The target is nitrogen regulatory protein P-II from Spiroplasma, or possibly one domain of it.

Target sequence: MEIREKANLLMIYFAKDEEIMTSIQNVIREYMIIDARVFGHGYFKRMEYGILSKSDPIFFSKYLVEKLVTVTNIQGIIENRELSVMINSVDEQKEMHSGKLFTAVAENEMIITLDILKTD

Starting design, a 79-residue minibinder: NKEKTKEEYIEELKKLTKSTEEDIKQFLKIREELLEKAKNGDESLEKAIRKFLFIKRNFGYALKRYAKRQAELFEKLAQ

Computed backbone of the complex, before any changes:
């Protein structure tokens, strides 16, 4: 994992086989991030995502994809140090996978940017 | 529009104080770790300083947030 700081942006370049969500959580701790916007693009070789199936209490039905995945949209938020990421993706069989990201293993060209929000 | 009791404000102030202390300890630990990496040649001094200043800015955002809320809580308790 390589990290580049540019103004309020923290750009995370993932190495192949790195776990995305754990890595971002480690960056939040190491860089003392409180609030940020999350965006990026790239590819996963494996992911677990979920769809809200109950709202009281909140429950996600989880799905495991053990295939090459093209991630067409990654958007998320860090709020009070807590990470939440939503994705749109398509797998190698052209099946669409959209929802809340729980785990993911990086493939090539995986870049996630944290846009750190100022507190006044 | 539920109004909190004084006991609820005191409890929030205690939690805020604890969070502030934890952030200070973490910031000092990060500073020590970056200095150690630079001393051991694990990172260049320039890179370590740049990373520290980036983290210090984020720590500053956290401290401003906590200070603002602390002032609000003291005002509530003084009423």

The site on the target includes a helix end and loop spanning Arg29 to Ile34, the adjoining Asp35, and more distant parts of the chain around Glu5, Arg81 and Ile116 to Thr119. All structures and binding outcomes here are computed, not measured. Each candidate makes one or more swaps in the incumbent, the best binder so far.

## Candidate 1

Could G60E, in helix 2, give the binder a tighter hold on the target?

Prediction: Yes, a tighter hold. Glycine has no steady target contact, and glutamate only grazes target Thr119. Next door, binder Tyr61 leaves target Ile116 to rest against Ile34 and Asp35, hydrogen bonding to the latter. The benefit may be indirect, since glutamate favors a helix more than glycine does. G60E is kept.

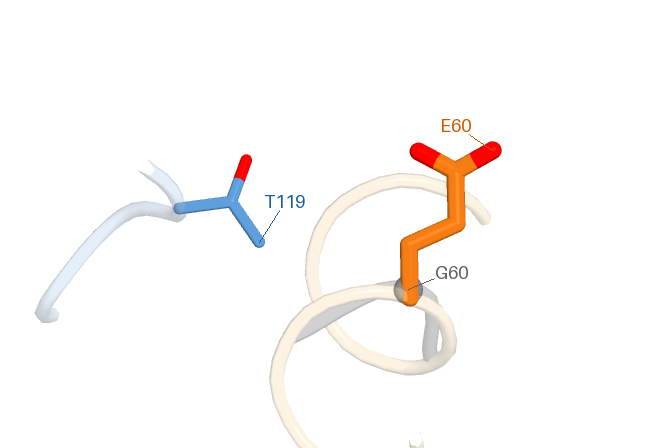
G60E beside target Thr119, with the old side chain gray, the new one orange and the target blue. Throughout, dashed lines are the polar contacts of just the one model drawn; only those that persist from model to model count as bonds in the text.

## Candidate 2

Is N58E, in helix 2, likely to make the binder stickier toward the target?

Prediction: No, likely less sticky. Asparagine hydrogen bonds to the backbone of target Tyr31 and touches Met32 and Ile116. Glutamate trades these for a salt bridge with target Lys118, apparently a poor exchange. The incumbent stays.

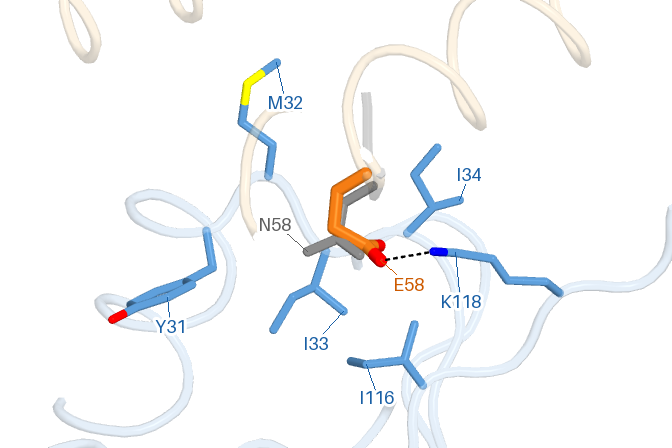
N58E with target Tyr31, Met32, Ile116 and Lys118.

## Candidate 3

Statement: A62I, in helix 2, would impair recognition of the target. True?

Prediction: Not true; recognition would improve. Alanine reaches only target Ile34, whereas isoleucine reaches Met32 too. The larger hydrophobic side chain probably fills the space between these nonpolar residues. A62I joins G60E in the incumbent.

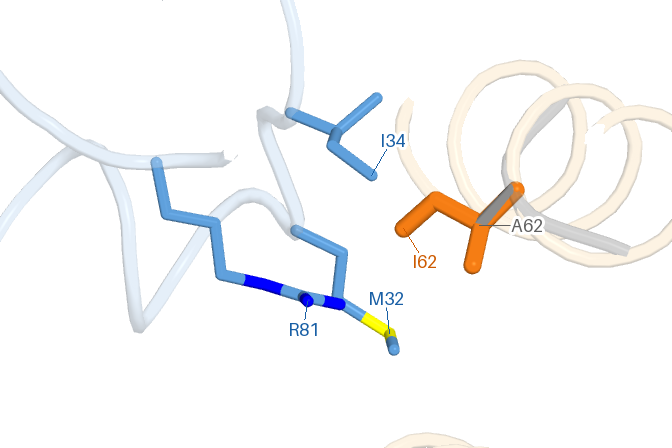
A62I with target Met32, Ile34 and Arg81.

## Candidate 4

Could K14E and Q26K in helix 1, with I62A in helix 2, tighten the binder's hold?

Prediction: No, a looser hold. Binder position 14 has no steady target contact either way, and Lys26 preserves glutamine's contacts with target Arg29 and Met32. Binder Ala62 gives up target Met32. Undoing the previous gain is the likeliest cause, though the other swaps may contribute. None is kept.

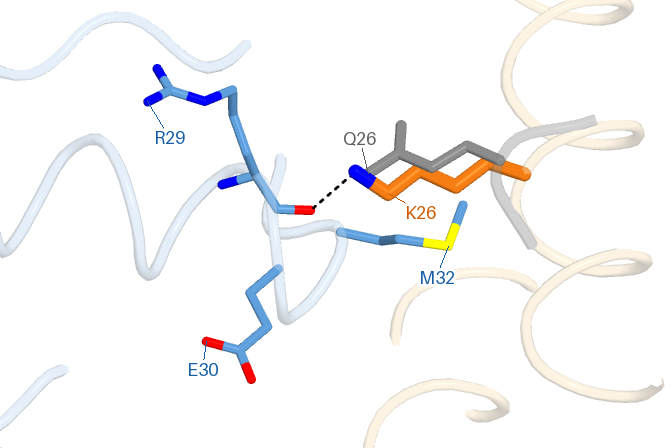
Q26K with target Arg29, Glu30 and Met32.

## Candidate 5

Are K25E in helix 1, plus A48D and F54V in helix 2, likely to make the binder stickier?

Prediction: Yes, likely stickier. Binder positions 25 and 48 make no steady target contact before or after. Valine retains phenylalanine's contacts with target Glu5 and Tyr31 but drops Leu10 and Ile116, while binder Tyr66 gains target Ile34. These contacts do not clearly explain the gain, and no single swap can take credit. All three enter the incumbent.

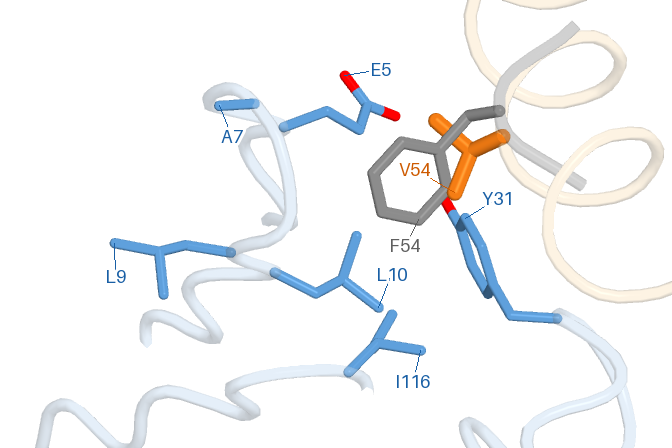
F54V with target Glu5, Leu10, Tyr31 and Ile116.

## Candidate 6

Statement: R65M, in helix 2, would impair recognition. True?

Prediction: True, recognition would be impaired. Both side chains lie against target Ile34, but uncharged methionine cannot replace arginine's salt bridge with target Asp35, suggesting that the charge pair matters. Binder Tyr66 also slips off target Ile34. Arginine stays.

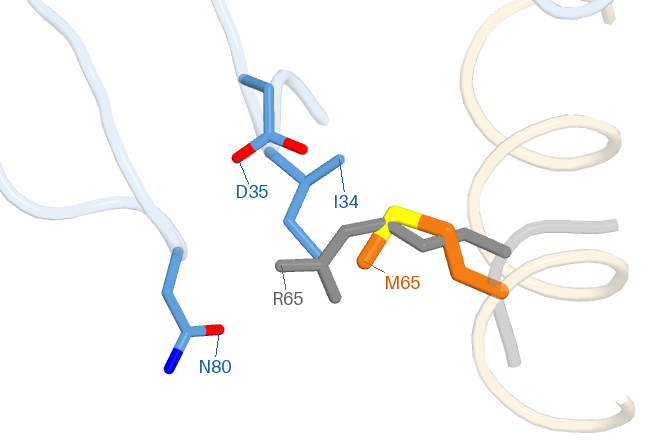
R65M with target Ile34, Asp35 and Asn80.

## Candidate 7

Could F27I, in helix 1, give the binder a tighter hold?

Prediction: No, a far looser hold. Phenylalanine presses against target Met32, which isoleucine hardly reaches. Binder Ile30 also loses that methionine, and binder Tyr61 loses its hydrogen bond to target Asp35. The broad ring may shape a pocket for the methionine, so the incumbent appears better fitted, and it stays.

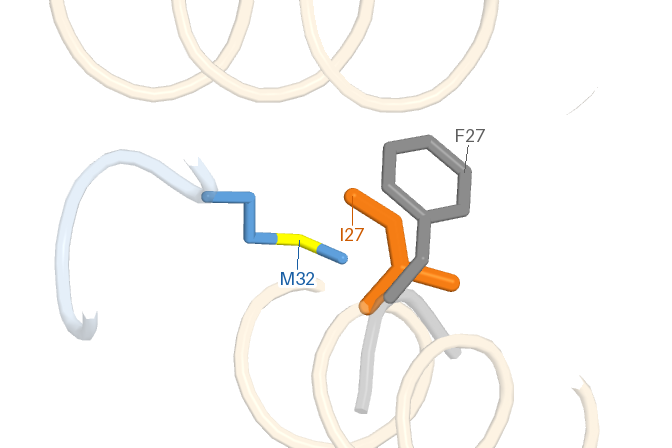
F27I beside target Met32.

## Candidate 8

Are Q26M in helix 1, plus F59L and Y61H in helix 2, likely to make the binder stickier?

Prediction: No, likely much less sticky. Methionine loses glutamine's hydrogen bond to the backbone of target Arg29. Leucine only brushes target Met32, where phenylalanine packs, and binder Phe27 and Ile30 lose that residue too. Histidine stays near target Lys118 and Thr119 but lacks tyrosine's contacts with Ile34, Asp35 and Leu117. Any of these losses could matter, and the swaps are dropped.

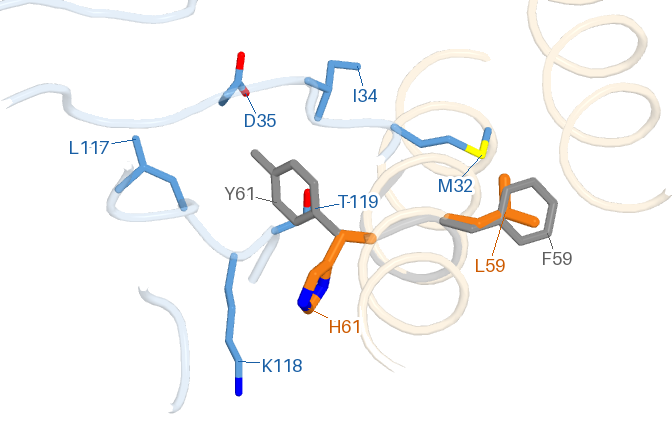
Y61H and F59L with target Met32, Ile34, Asp35 and Lys118.

## Candidate 9

Statement: I55L, in helix 2, would impair recognition. True?

Prediction: True, recognition would be greatly impaired. Both isomers touch target Tyr31 and Met32, so their direct contacts do not explain the drop. Elsewhere, binder Asn58 and Tyr61 lose some packing, and binder Lys29 approaches the likewise positive target Arg29. Leucine's different branching may shift how the binder sits. Isoleucine stays.

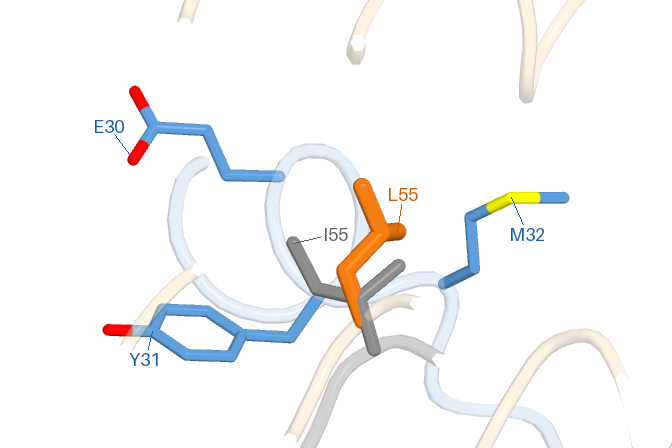
I55L with target Glu30, Tyr31 and Met32.

## Candidate 10

Could Y61F, in helix 2, tighten the binder's hold?

Prediction: No, a looser hold. Tyrosine spans target Ile34, Asp35 and Leu117 to Thr119, hydrogen bonding to Asp35. Phenylalanine has only packing against target Lys118 and a backbone hydrogen bond to Thr119. The hydroxyl plausibly anchors the ring across both target segments. The incumbent stands.

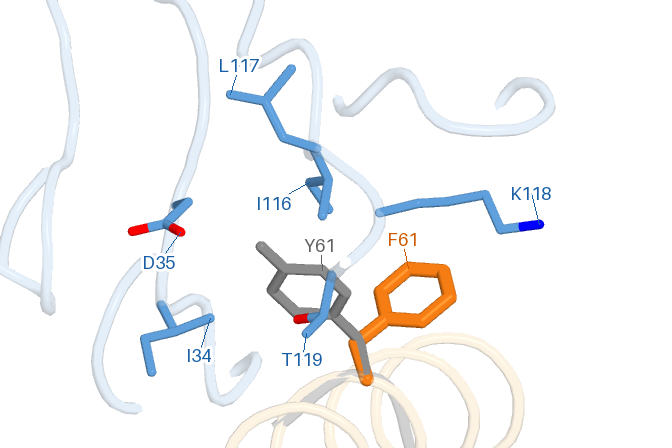
Y61F with target Ile34, Asp35, Lys118 and Thr119.

## Candidate 11

Is I62W, in helix 2, likely to make the binder stickier?

Prediction: No, likely far less sticky. Tryptophan keeps target Ile34 but touches Arg81 in place of Met32, which binder Ile30 also loses. Although isoleucine improves on alanine here, the bulky indole seems a poor fit, suggesting that shape matters as well as size. The swap is discarded.

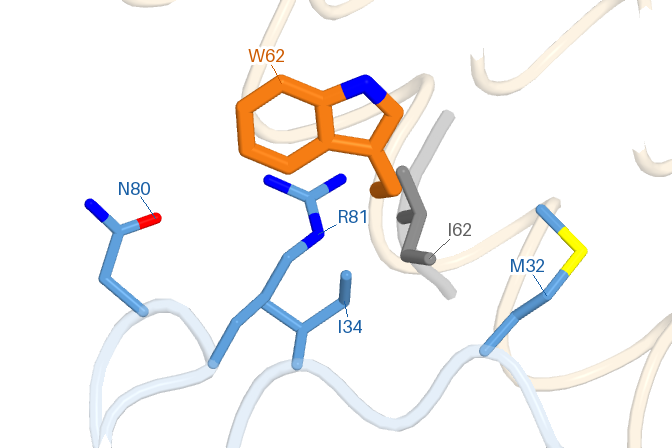
I62W with target Met32, Ile34 and Arg81.

## Candidate 12

Statement: V54I, R57T and N58Y, all in helix 2, would impair recognition. True?

Prediction: True, recognition would suffer badly. Isoleucine keeps valine's partners, target Glu5 and Tyr31. Threonine loses arginine's hydrogen bond to the backbone of target Ala7. Tyrosine lies against target Tyr31, Ile116 and Lys118 without asparagine's bond to the Tyr31 backbone. Packing may not compensate for those bonds, though the swaps' effects cannot be separated. None is kept.

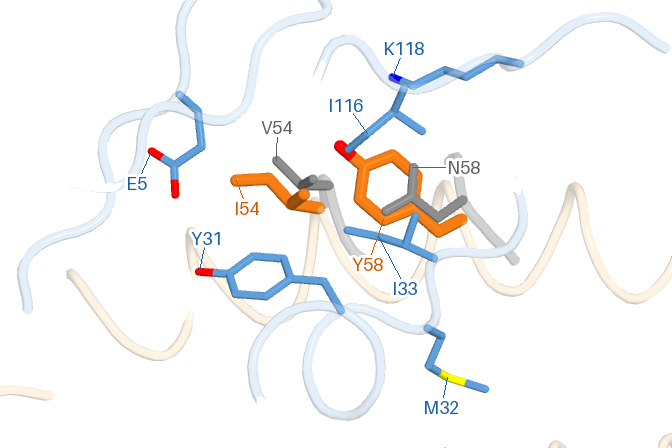
N58Y and V54I with target Glu5, Tyr31, Ile116 and Lys118.

## Candidate 13

Could I55E, K64Q and R65K, all in helix 2, give a tighter hold?

Prediction: No, a much looser hold. In the incumbent, these positions meet target Tyr31 and Met32, Thr119, and Ile34 and Asp35, respectively. The candidate cannot be placed reliably, so its contacts are unknown. Putting a charge where isoleucine makes nonpolar contacts is one plausible cause. The incumbent remains.

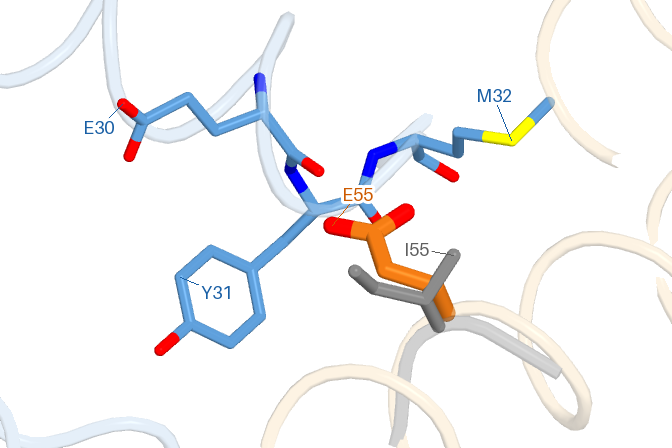
I55E, overlaid on the incumbent's pose, with target Glu30, Tyr31 and Met32.

## Candidate 14

Are Y61N, I62V and R65G, all in helix 2, likely to make the binder stickier?

Prediction: No, likely far less sticky. Asparagine hydrogen bonds to target Thr119 but abandons Ile34, Asp35 and Leu117. Valine falls short of target Met32, and glycine loses both Ile34 and the Asp35 salt bridge. Together, the smaller residues probably leave this patch poorly covered. All three are dropped.

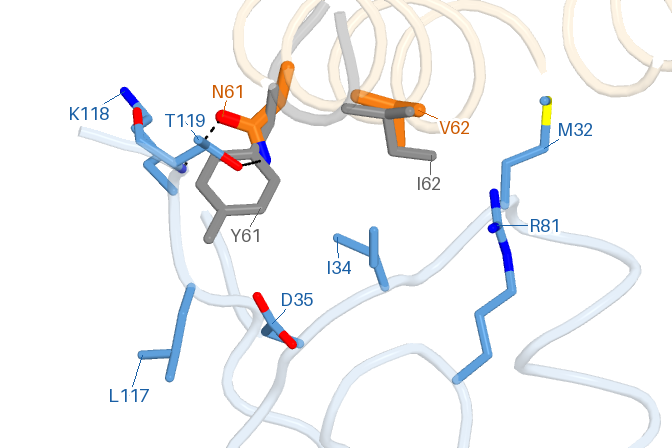
Y61N and I62V with target Met32, Ile34, Asp35 and Thr119.

## Candidate 15

Statement: R57K, I62M and K64R, all in helix 2, would impair recognition. True?

Prediction: True, recognition would be severely impaired. Lysine trades arginine's bond to the target Ala7 backbone for contact with Lys118. Methionine keeps target Ile34 but loses Met32. Binder position 64 switches from touching target Thr119 to bonding with the Lys118 backbone. Conserving charge and hydrophobicity is apparently insufficient, though no one swap can be blamed. The incumbent stays.

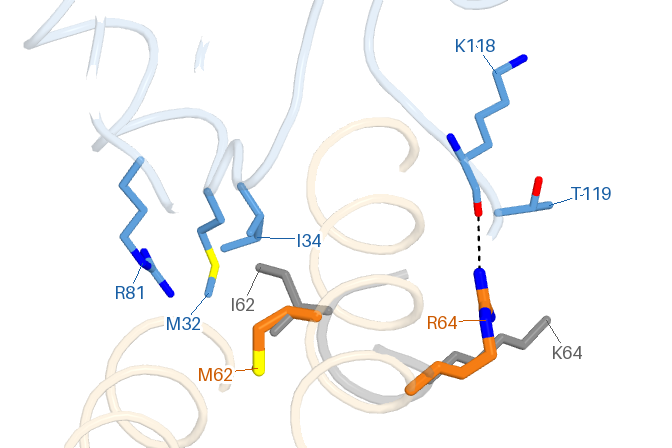
I62M and K64R with target Met32, Ile34, Lys118 and Thr119.

## Candidate 16

Could N58R, in helix 2, give the binder a tighter hold?

Prediction: No, a far looser hold. Asparagine bonds to the target Tyr31 backbone and touches Ile116, while the arginine candidate yields no trustworthy arrangement to compare. As with glutamate and tyrosine, a larger side chain may be unable to reproduce the compact amide's geometry. Asparagine stays.

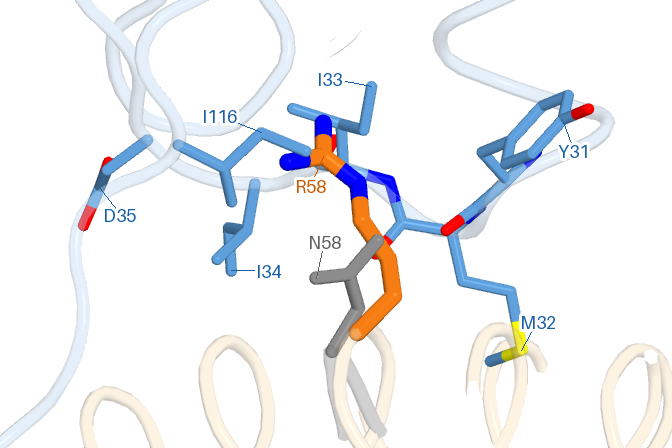
N58R, overlaid on the incumbent's pose, with target Tyr31, Met32 and Ile116.

## What the target wants

The best design overall is candidate 5, carrying K25E, A48D, F54V, G60E and A62I. It is predicted to bind far better than the starting design, with a confidently modelled interface.

Final sequence: NKEKTKEEYIEELKKLTKSTEEDIEQFLKIREELLEKAKNGDESLEKDIRKFLVIKRNFEYILKRYAKRQAELFEKLAQ

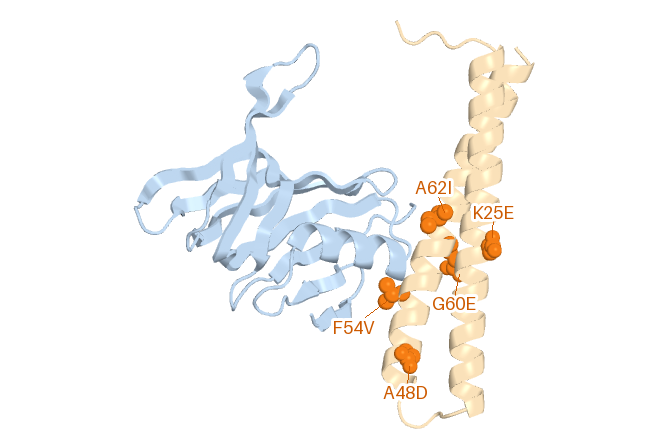
The final complex, with the target pale blue, the binder pale orange and side chains that differ from the start as orange spheres.

The predictions favor a closely fitted hydrophobic pocket around target Met32, lined by binder Phe27, Ile30, Ile55, Phe59 and Ile62. Among the residues tried, position 27 prefers the aromatic ring and positions 55 and 62 prefer isoleucine, which at 62 spans target Met32 and Ile34.

Around that pocket, they favor specific polar partners: binder Asn58 for the target Tyr31 backbone, and the hydroxyl of binder Tyr61 and positive charge of Arg65 for target Asp35. Binder Gln26 and Arg57 also bond to the target backbone, though neither is tested alone. Glutamate is preferred to glycine at binder position 60, perhaps for helix support.

The predictions argue against shrinking or overfilling binder position 62, enlarging Asn58, or removing either partner of target Asp35. Even a swap as mild as I55L can carry a large predicted cost.